# Fitting a nanobody to a charged helix and its neighboring strand

How does a binder grip a surface where charges and greasy side chains sit side by side? Covering nonpolar atoms is favorable, but covering a charge costs water contacts that a partner must replace. The DUF6538 domain-containing protein from Aquitalea sp. LB_tupeE poses this problem along a helix rich in charged residues and a nearby hydrophobic strand.

Target sequence: MSKTAHVVRRGAVYYYRLRVPADLLEHYGKDEIIFSLKTKDAAEAKLKAADEGLRLQGEFSVLRQAMKANLVSGLTP

Starting nanobody (VHH): DVQLVESGGGLVQPGGSLRLSCAYSGSGITLKAADWYRQAPGKERELVAGIYIFQSRSADSTNYADSVKGRFTISRDSAKNTVYLQMNSLKPEDTAVYYCNADFYIPYSIESYWGQGTQVTVSS

Co-folded model of the target and the binder:
């Protein structure tokens, strides 16, 4: 499977599958994010996966920024 | 806790209409997708209609089983935390228990839930 798609097929249905980045494992409490895209159509799966990927990258960015702020705050007080 | 509660089922004559509601509640949840399934006696549960909510687009994606296209419409009202199934031109073969299934974004997770079901009976 191409890493850029993050789409896997389980039987006839497509799933989103992404390995949790090492720096975020503690926050997610699991090593893999996987869920159904609720479609049997490859083109629709690609559209849904792209949307989910954008949401997750935003979530990772916010979480990483919060982690940096906590390190600076912990040094200040 | 996340809860899904279906309502709106009942007895209706052929050609009639019903609107099913799937009201959801819970702390810190955002609706990602919802589906209506149905199960008639002696048959396997089947997907009837689905709605998928894009984060980066304004329009929802909807899909329908061939047997209900043009007669059923799935929709949602975010202000009321409710997903609807408008069922028009009902036929005896639409008789089934209808189940709501919904996926939610929860902090650092995506989780799926089922309602208890609501009976729809189409009969003279």
């Amino acid at each position: 499977m191409s890493k850029t798609a993050h789409v896997v097929r389980r039987g006839a249905v497509y799933y989103y599958r992404l390995r949790v980045p090492a720096d975020l494992l503690e926050h997610y409490g699991k090593d893999e994010i996987i869920f159904s895209l609720k479609t049997k159509d490859a083109a629709e799966a690609k559209l849904k996966a792209a949307d989910e990927g954008l949401r997750l990258q935003g979530e990772f960015s916010v979480l990483r920024q919060a982690m940096k702020a906590n390190l600076v705050s912990g040094l200040t007080p | 806790d996340v809860q899904l509660v279906e309502s709106g089922g009942g007895l209706v004559q052929p050609g009639g209409s019903l609107r099913l509601s799937c009201a959801y509640s819970g702390s810190g949840i955002t609706l990602k997708a919802a589906d209506w399934y149905r199960q008639a006696p002696g048959k396997e549960r089947e997907l009837v209609a689905g709605i998928y909510i894009f984060q980066s687009r304004s329009a929802d994606s909807t899909n329908y089983a061939d047997s209900v296209k043009g007669r059923f419409t799935i929709s949602r009202d975010s202000a009321k935390n409710t997903v609807y199934l408008q069922m028009n031109s009902l036929k005896p073969e639409d008789t089934a228990v209808y189940y709501c299934n919904a996926d939610f974004y929860i902090p650092y997770s995506i989780e799926s839930y089922w309602g208890q079901g609501t009976q729809v009976t189409v009969s003279s």

Residues are numbered sequentially along each chain, without antibody numbering. The structures and binding effects here come from computation, so read them as plausible estimates that no experiment has checked. Every mutation is in the binder, and each mutant is compared with the best design so far, the incumbent.

## Q55R and I110Y

Binder Q55, in CDR2, lies against target R55 and makes a backbone hydrogen bond to target D51. Binder I110, in CDR3, rests on target F35. What happens when both grow?

Result: Predicted binding is weaker. Y110 adds contacts with target I33, R55 and L56 and a hydrogen bond to E59. However, position 55 loses its bond to D51, binder Y105 loses target E52, and binder Y108 loses target H27. These losses may outweigh the gains, though neither mutation can be blamed alone.

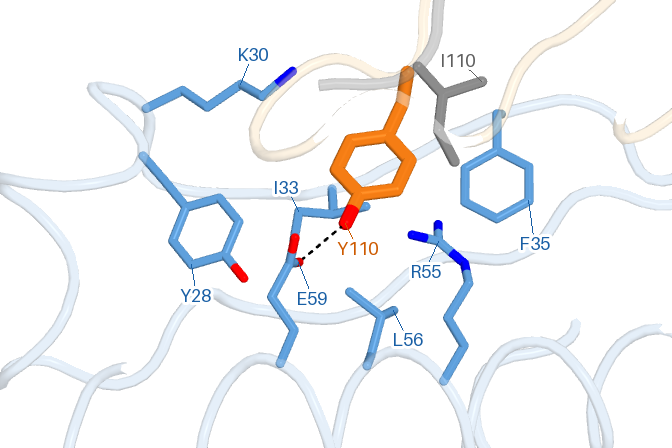
I110Y near target I33, F35, R55, L56 and E59, with the old side chain gray, the new one orange and target residues blue. In every panel, a dashed line is a polar contact in that particular model; the text follows the consensus of the predictions, so the two can differ.

## A33Y

Binder A33, in CDR1, only grazes target K38. How does a large ring fare here?

Result: The mutation is expected to reduce affinity. Y33 does lie against K38, so the contacts alone do not explain the loss.

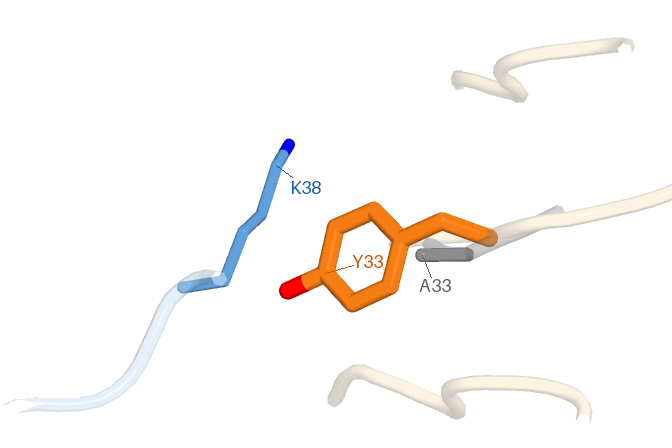
A33Y beside target K38.

## Y52F

Binder Y52, in CDR2, leans on target K48 and hydrogen-bonds to target E52. What does removing its hydroxyl do?

Result: This mutant is a poorer predicted binder. F52 keeps the K48 contact but cannot bond to E52, suggesting that the carboxylate benefits from a polar partner here.

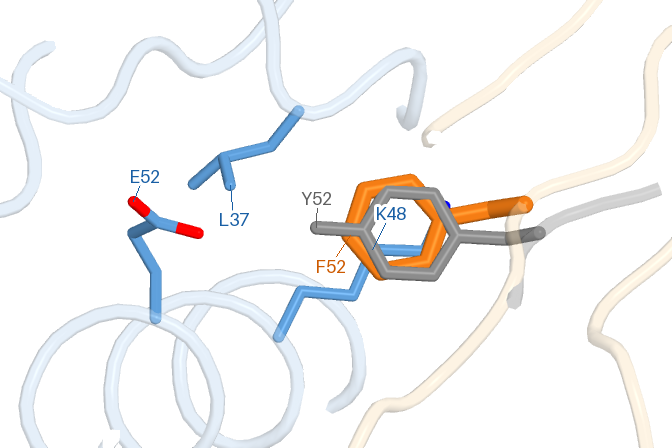
Y52F with target L37, K48 and E52.

## F54K

Binder F54, in CDR2, sits against L47, K48 and D51 on the target helix. Would lysine, which could pair with the aspartate, suit this spot?

Result: Predicted binding is far weaker, and no reliable placement of the binder emerges. The patch probably favors a nonpolar group against L47 and the carbon stem of K48.

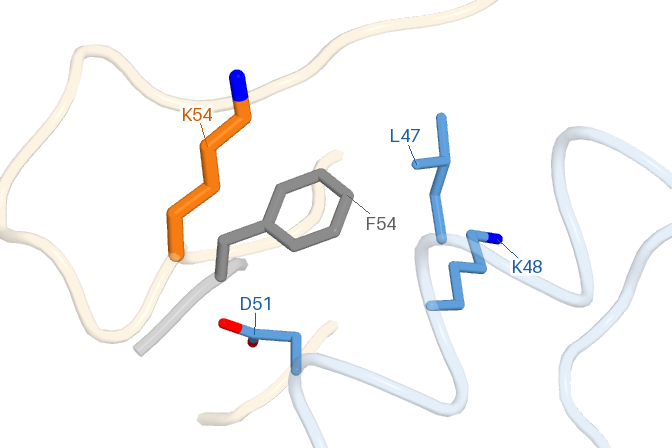
F54K with target L47, K48 and D51.

## F54Y

What if the ring covering target L47, K48 and D51 stays and gains a hydroxyl?

Result: The mutation is predicted to be harmless but no real help, so the incumbent stays. Y54 touches the same residues, presumably because the ring still does the work.

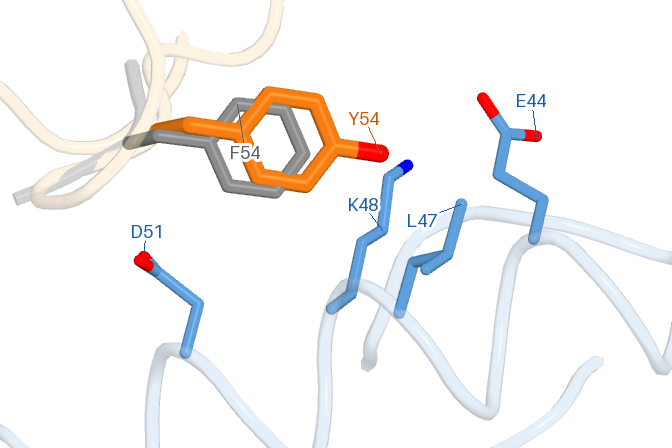
F54Y with target E44, L47, K48 and D51.

## F54D

Binder F54 touches both a positive target residue, K48, and a negative one, D51. How does aspartate fare between them?

Result: It is expected to reduce affinity sharply, and the binding arrangement becomes uncertain. Aspartate gives up the nonpolar surface and may also repel D51.

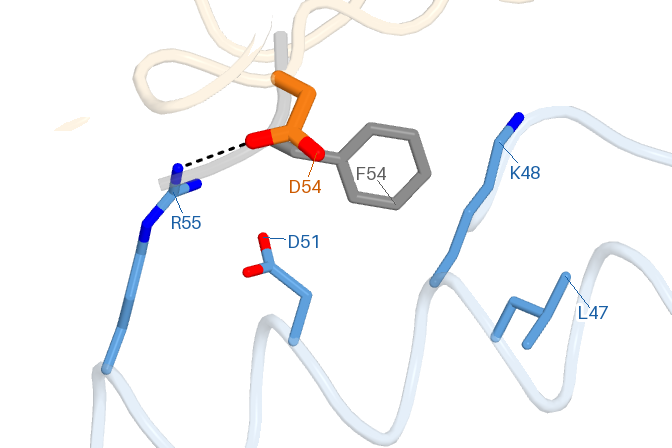
F54D with target L47, K48, D51 and R55.

## F54N

Can asparagine, polar but uncharged, stand in for the ring against target L47, K48 and D51?

Result: The change is predicted to be harmful, though less so than either charge, and again no dependable pose is found. Losing hydrophobic cover seems costly in itself.

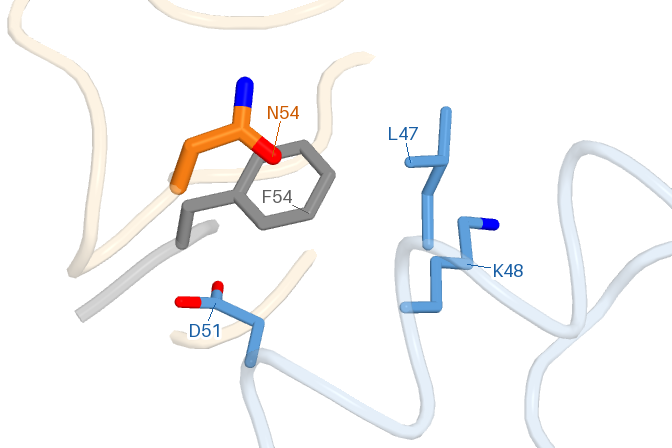
F54N with target L47, K48 and D51.

## Y105D

Binder Y105, in CDR3, nestles against target E52 and R55 and hydrogen-bonds to E52. What if an aspartate is offered to that arginine?

Result: This is a much poorer predicted binder, with no trustworthy pose. Aspartate likely fails to replace the ring's broad contact and brings a negative charge near E52.

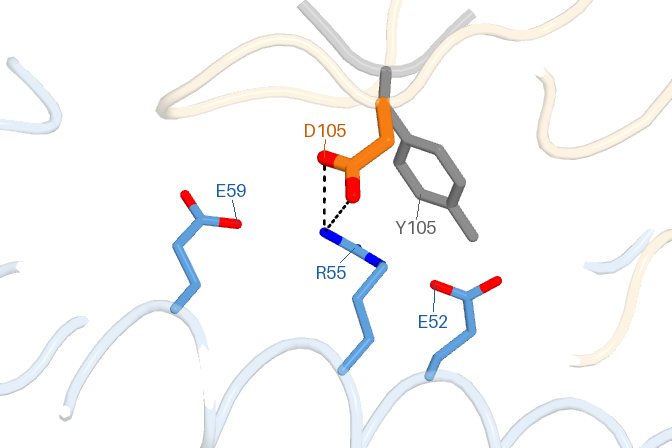
Y105D with target E52, R55 and E59.

## N101H

Binder N101, at the base of CDR3, just brushes target K38. Does histidine make a difference?

Result: Predicted binding is essentially unchanged, and the incumbent remains. H101 is just as marginal to K38, so this position probably contributes little.

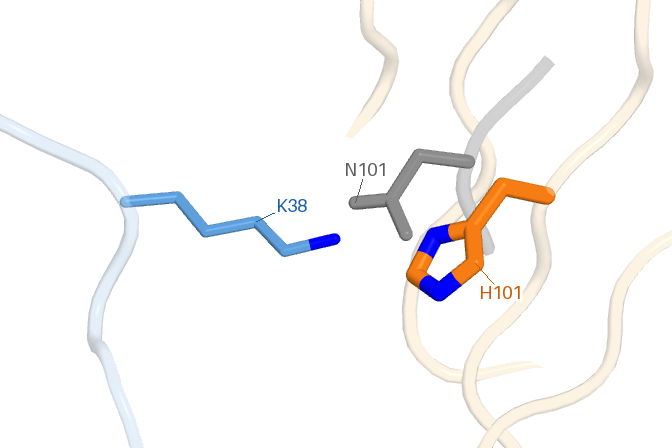
N101H near target K38.

## Y52N

Binder Y52 offers a ring to target K48 and a hydroxyl to target E52. Can a smaller hydrogen-bonding side chain serve?

Result: Predicted binding is much weaker, and the complex cannot be modelled with confidence. Read alongside Y52F, this suggests that both the ring and the hydroxyl it holds out matter.

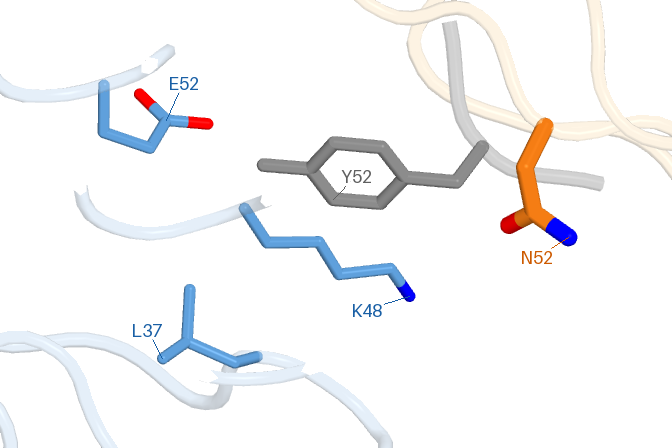
Y52N with target L37, K48 and E52.

## D103G and I110N

In the binder's CDR3, D103 forms a salt bridge with target K38, while I110 covers target F35. What follows from glycine at the first and asparagine at the second?

Result: The pair is predicted to be very harmful, leaving the binder's position unresolved. A charge pair and a hydrophobic side chain disappear together, and either could be responsible.

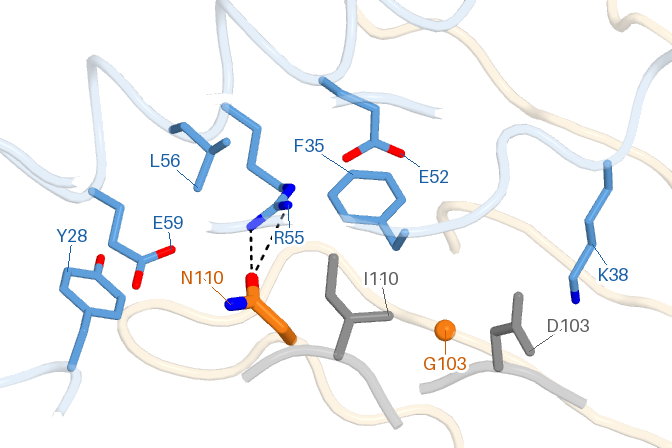
I110N and D103G with target residues including F35 and K38.

## S56Y

Binder S56, in CDR2, hydrogen-bonds to target D51 through both its side chain and a backbone link. What does tyrosine do in its place?

Result: It is expected to enhance affinity, and this mutant becomes the incumbent. Y56 keeps the backbone bond and spreads over target D51, L54 and R55. That coverage apparently outweighs losing the serine's bond and binder Y108's contact with target H27.

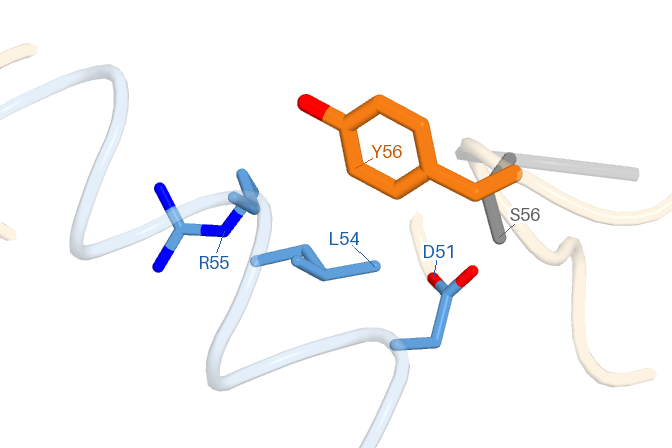
S56Y with target D51, L54 and R55.

## F54L

With Y56 in place, can leucine take over from binder F54 against target L47, K48 and D51?

Result: Predicted binding is stronger, and F54L is carried forward. Leucine keeps the same partners, while binder Y52 gains target L37 and K38, and binder Y108 regains target H27. A smaller hydrophobe may let the surfaces settle closer.

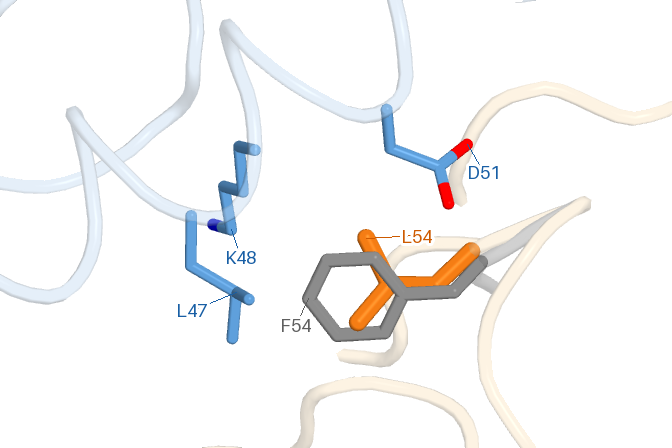
F54L with target L47, K48 and D51.

## Y56N

Binder Y56 now covers target D51, L54 and R55. How does asparagine, another potential partner for D51, compare?

Result: The mutant is a poorer predicted binder, so Y56 stays. N56 keeps the backbone bond, adds a side-chain bond to D51 and still touches target L54, but loses the close packing with D51 and R55. As with serine, an extra hydrogen bond seems worth less than the ring.

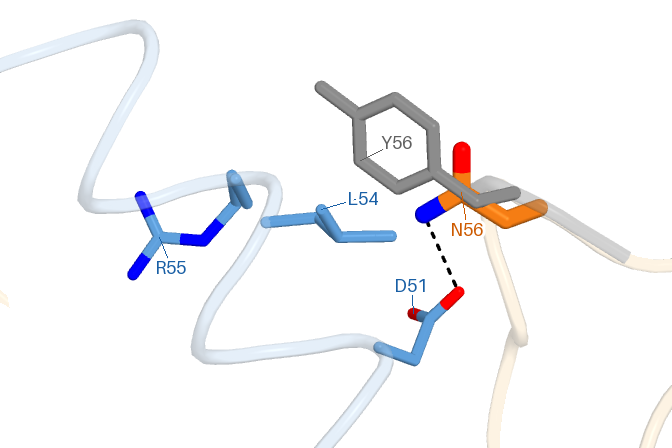
Y56N with target D51, L54 and R55.

## Y108G

Binder Y108, in CDR3, contacts target H27, Y28 and L63. What happens without its side chain?

Result: The mutation is predicted to be helpful and joins the incumbent. G108 only skims target Y28, K30, I33 and I34, but binder P107 now settles against Y28. Glycine may allow the loop a more comfortable shape.

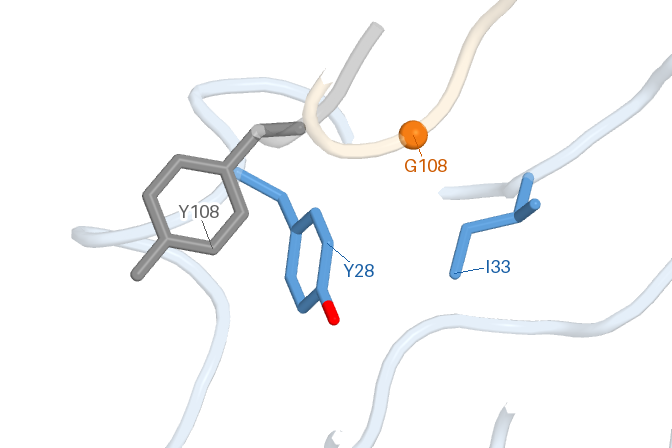
Y108G near target Y28 and I33, with the old binder laid onto the new pose.

## D103E and I110V

Binder D103 pairs with target K38, and binder I110 lies on target F35. What if the acid grows by one carbon and the hydrophobe shrinks by one?

Result: Together they are expected to enhance affinity, and both are kept. V110 still covers F35, whereas E103 loses the salt bridge and has only slight contact with K38. The contacts do not explain the gain, and neither mutation can be credited separately.

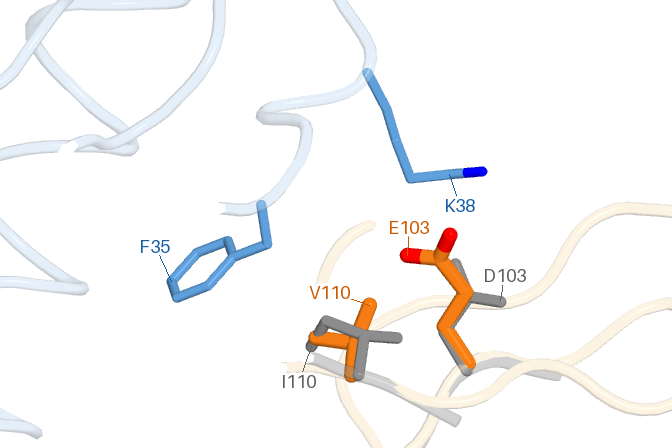
I110V and D103E with target F35 and K38.

## The resulting design

The best design carries F54L, S56Y, D103E, Y108G and I110V. It is a far better predicted binder than the start, with a confidently modelled interface.

Final sequence: DVQLVESGGGLVQPGGSLRLSCAYSGSGITLKAADWYRQAPGKERELVAGIYILQYRSADSTNYADSVKGRFTISRDSAKNTVYLQMNSLKPEDTAVYYCNAEFYIPGSVESYWGQGTQVTVSS

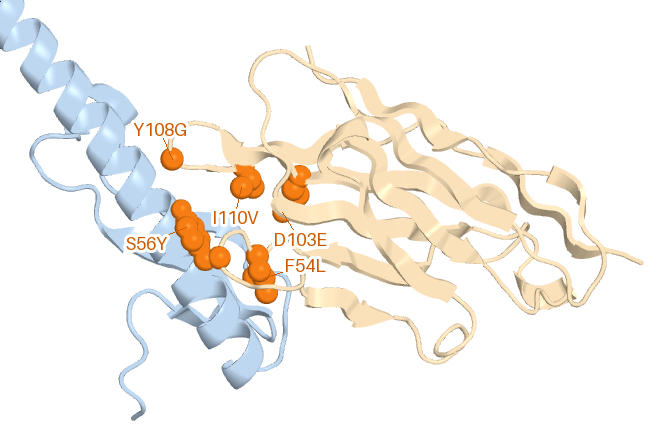
The whole final complex, with the target pale blue, the binder pale orange and side chains that differ from the start as orange spheres.

## What this target wants

Along the target helix, the predictions favor covering charged residues with nonpolar surface while supplying selected hydrogen bonds. Binder positions 52 and 105 suit tyrosines, which lie against target K48 and R55 respectively and both bond to E52. Position 54 needs a hydrophobe against target L47 and K48, with leucine preferred among those tried. Position 56 favors tyrosine across target D51, L54 and R55, with the backbone bonds from binder 55 and 56 to D51 intact.

Beyond the helix, the favored design has valine at 110 against target F35, and glycine at 108, with binder P107 meeting target Y28. Binder D35 keeps a salt bridge to target K38, while the bridge from position 103 appears dispensable. Binder K32 on target F35 and S36, and framework S61 bonded to target E44, also contribute contacts, though neither was varied.

The predictions argue against charged or small polar residues at 54, against giving up the tyrosines at 52, 56 and 105, and against a bulky ring at 33. Added contact counts as progress only when the whole interface benefits.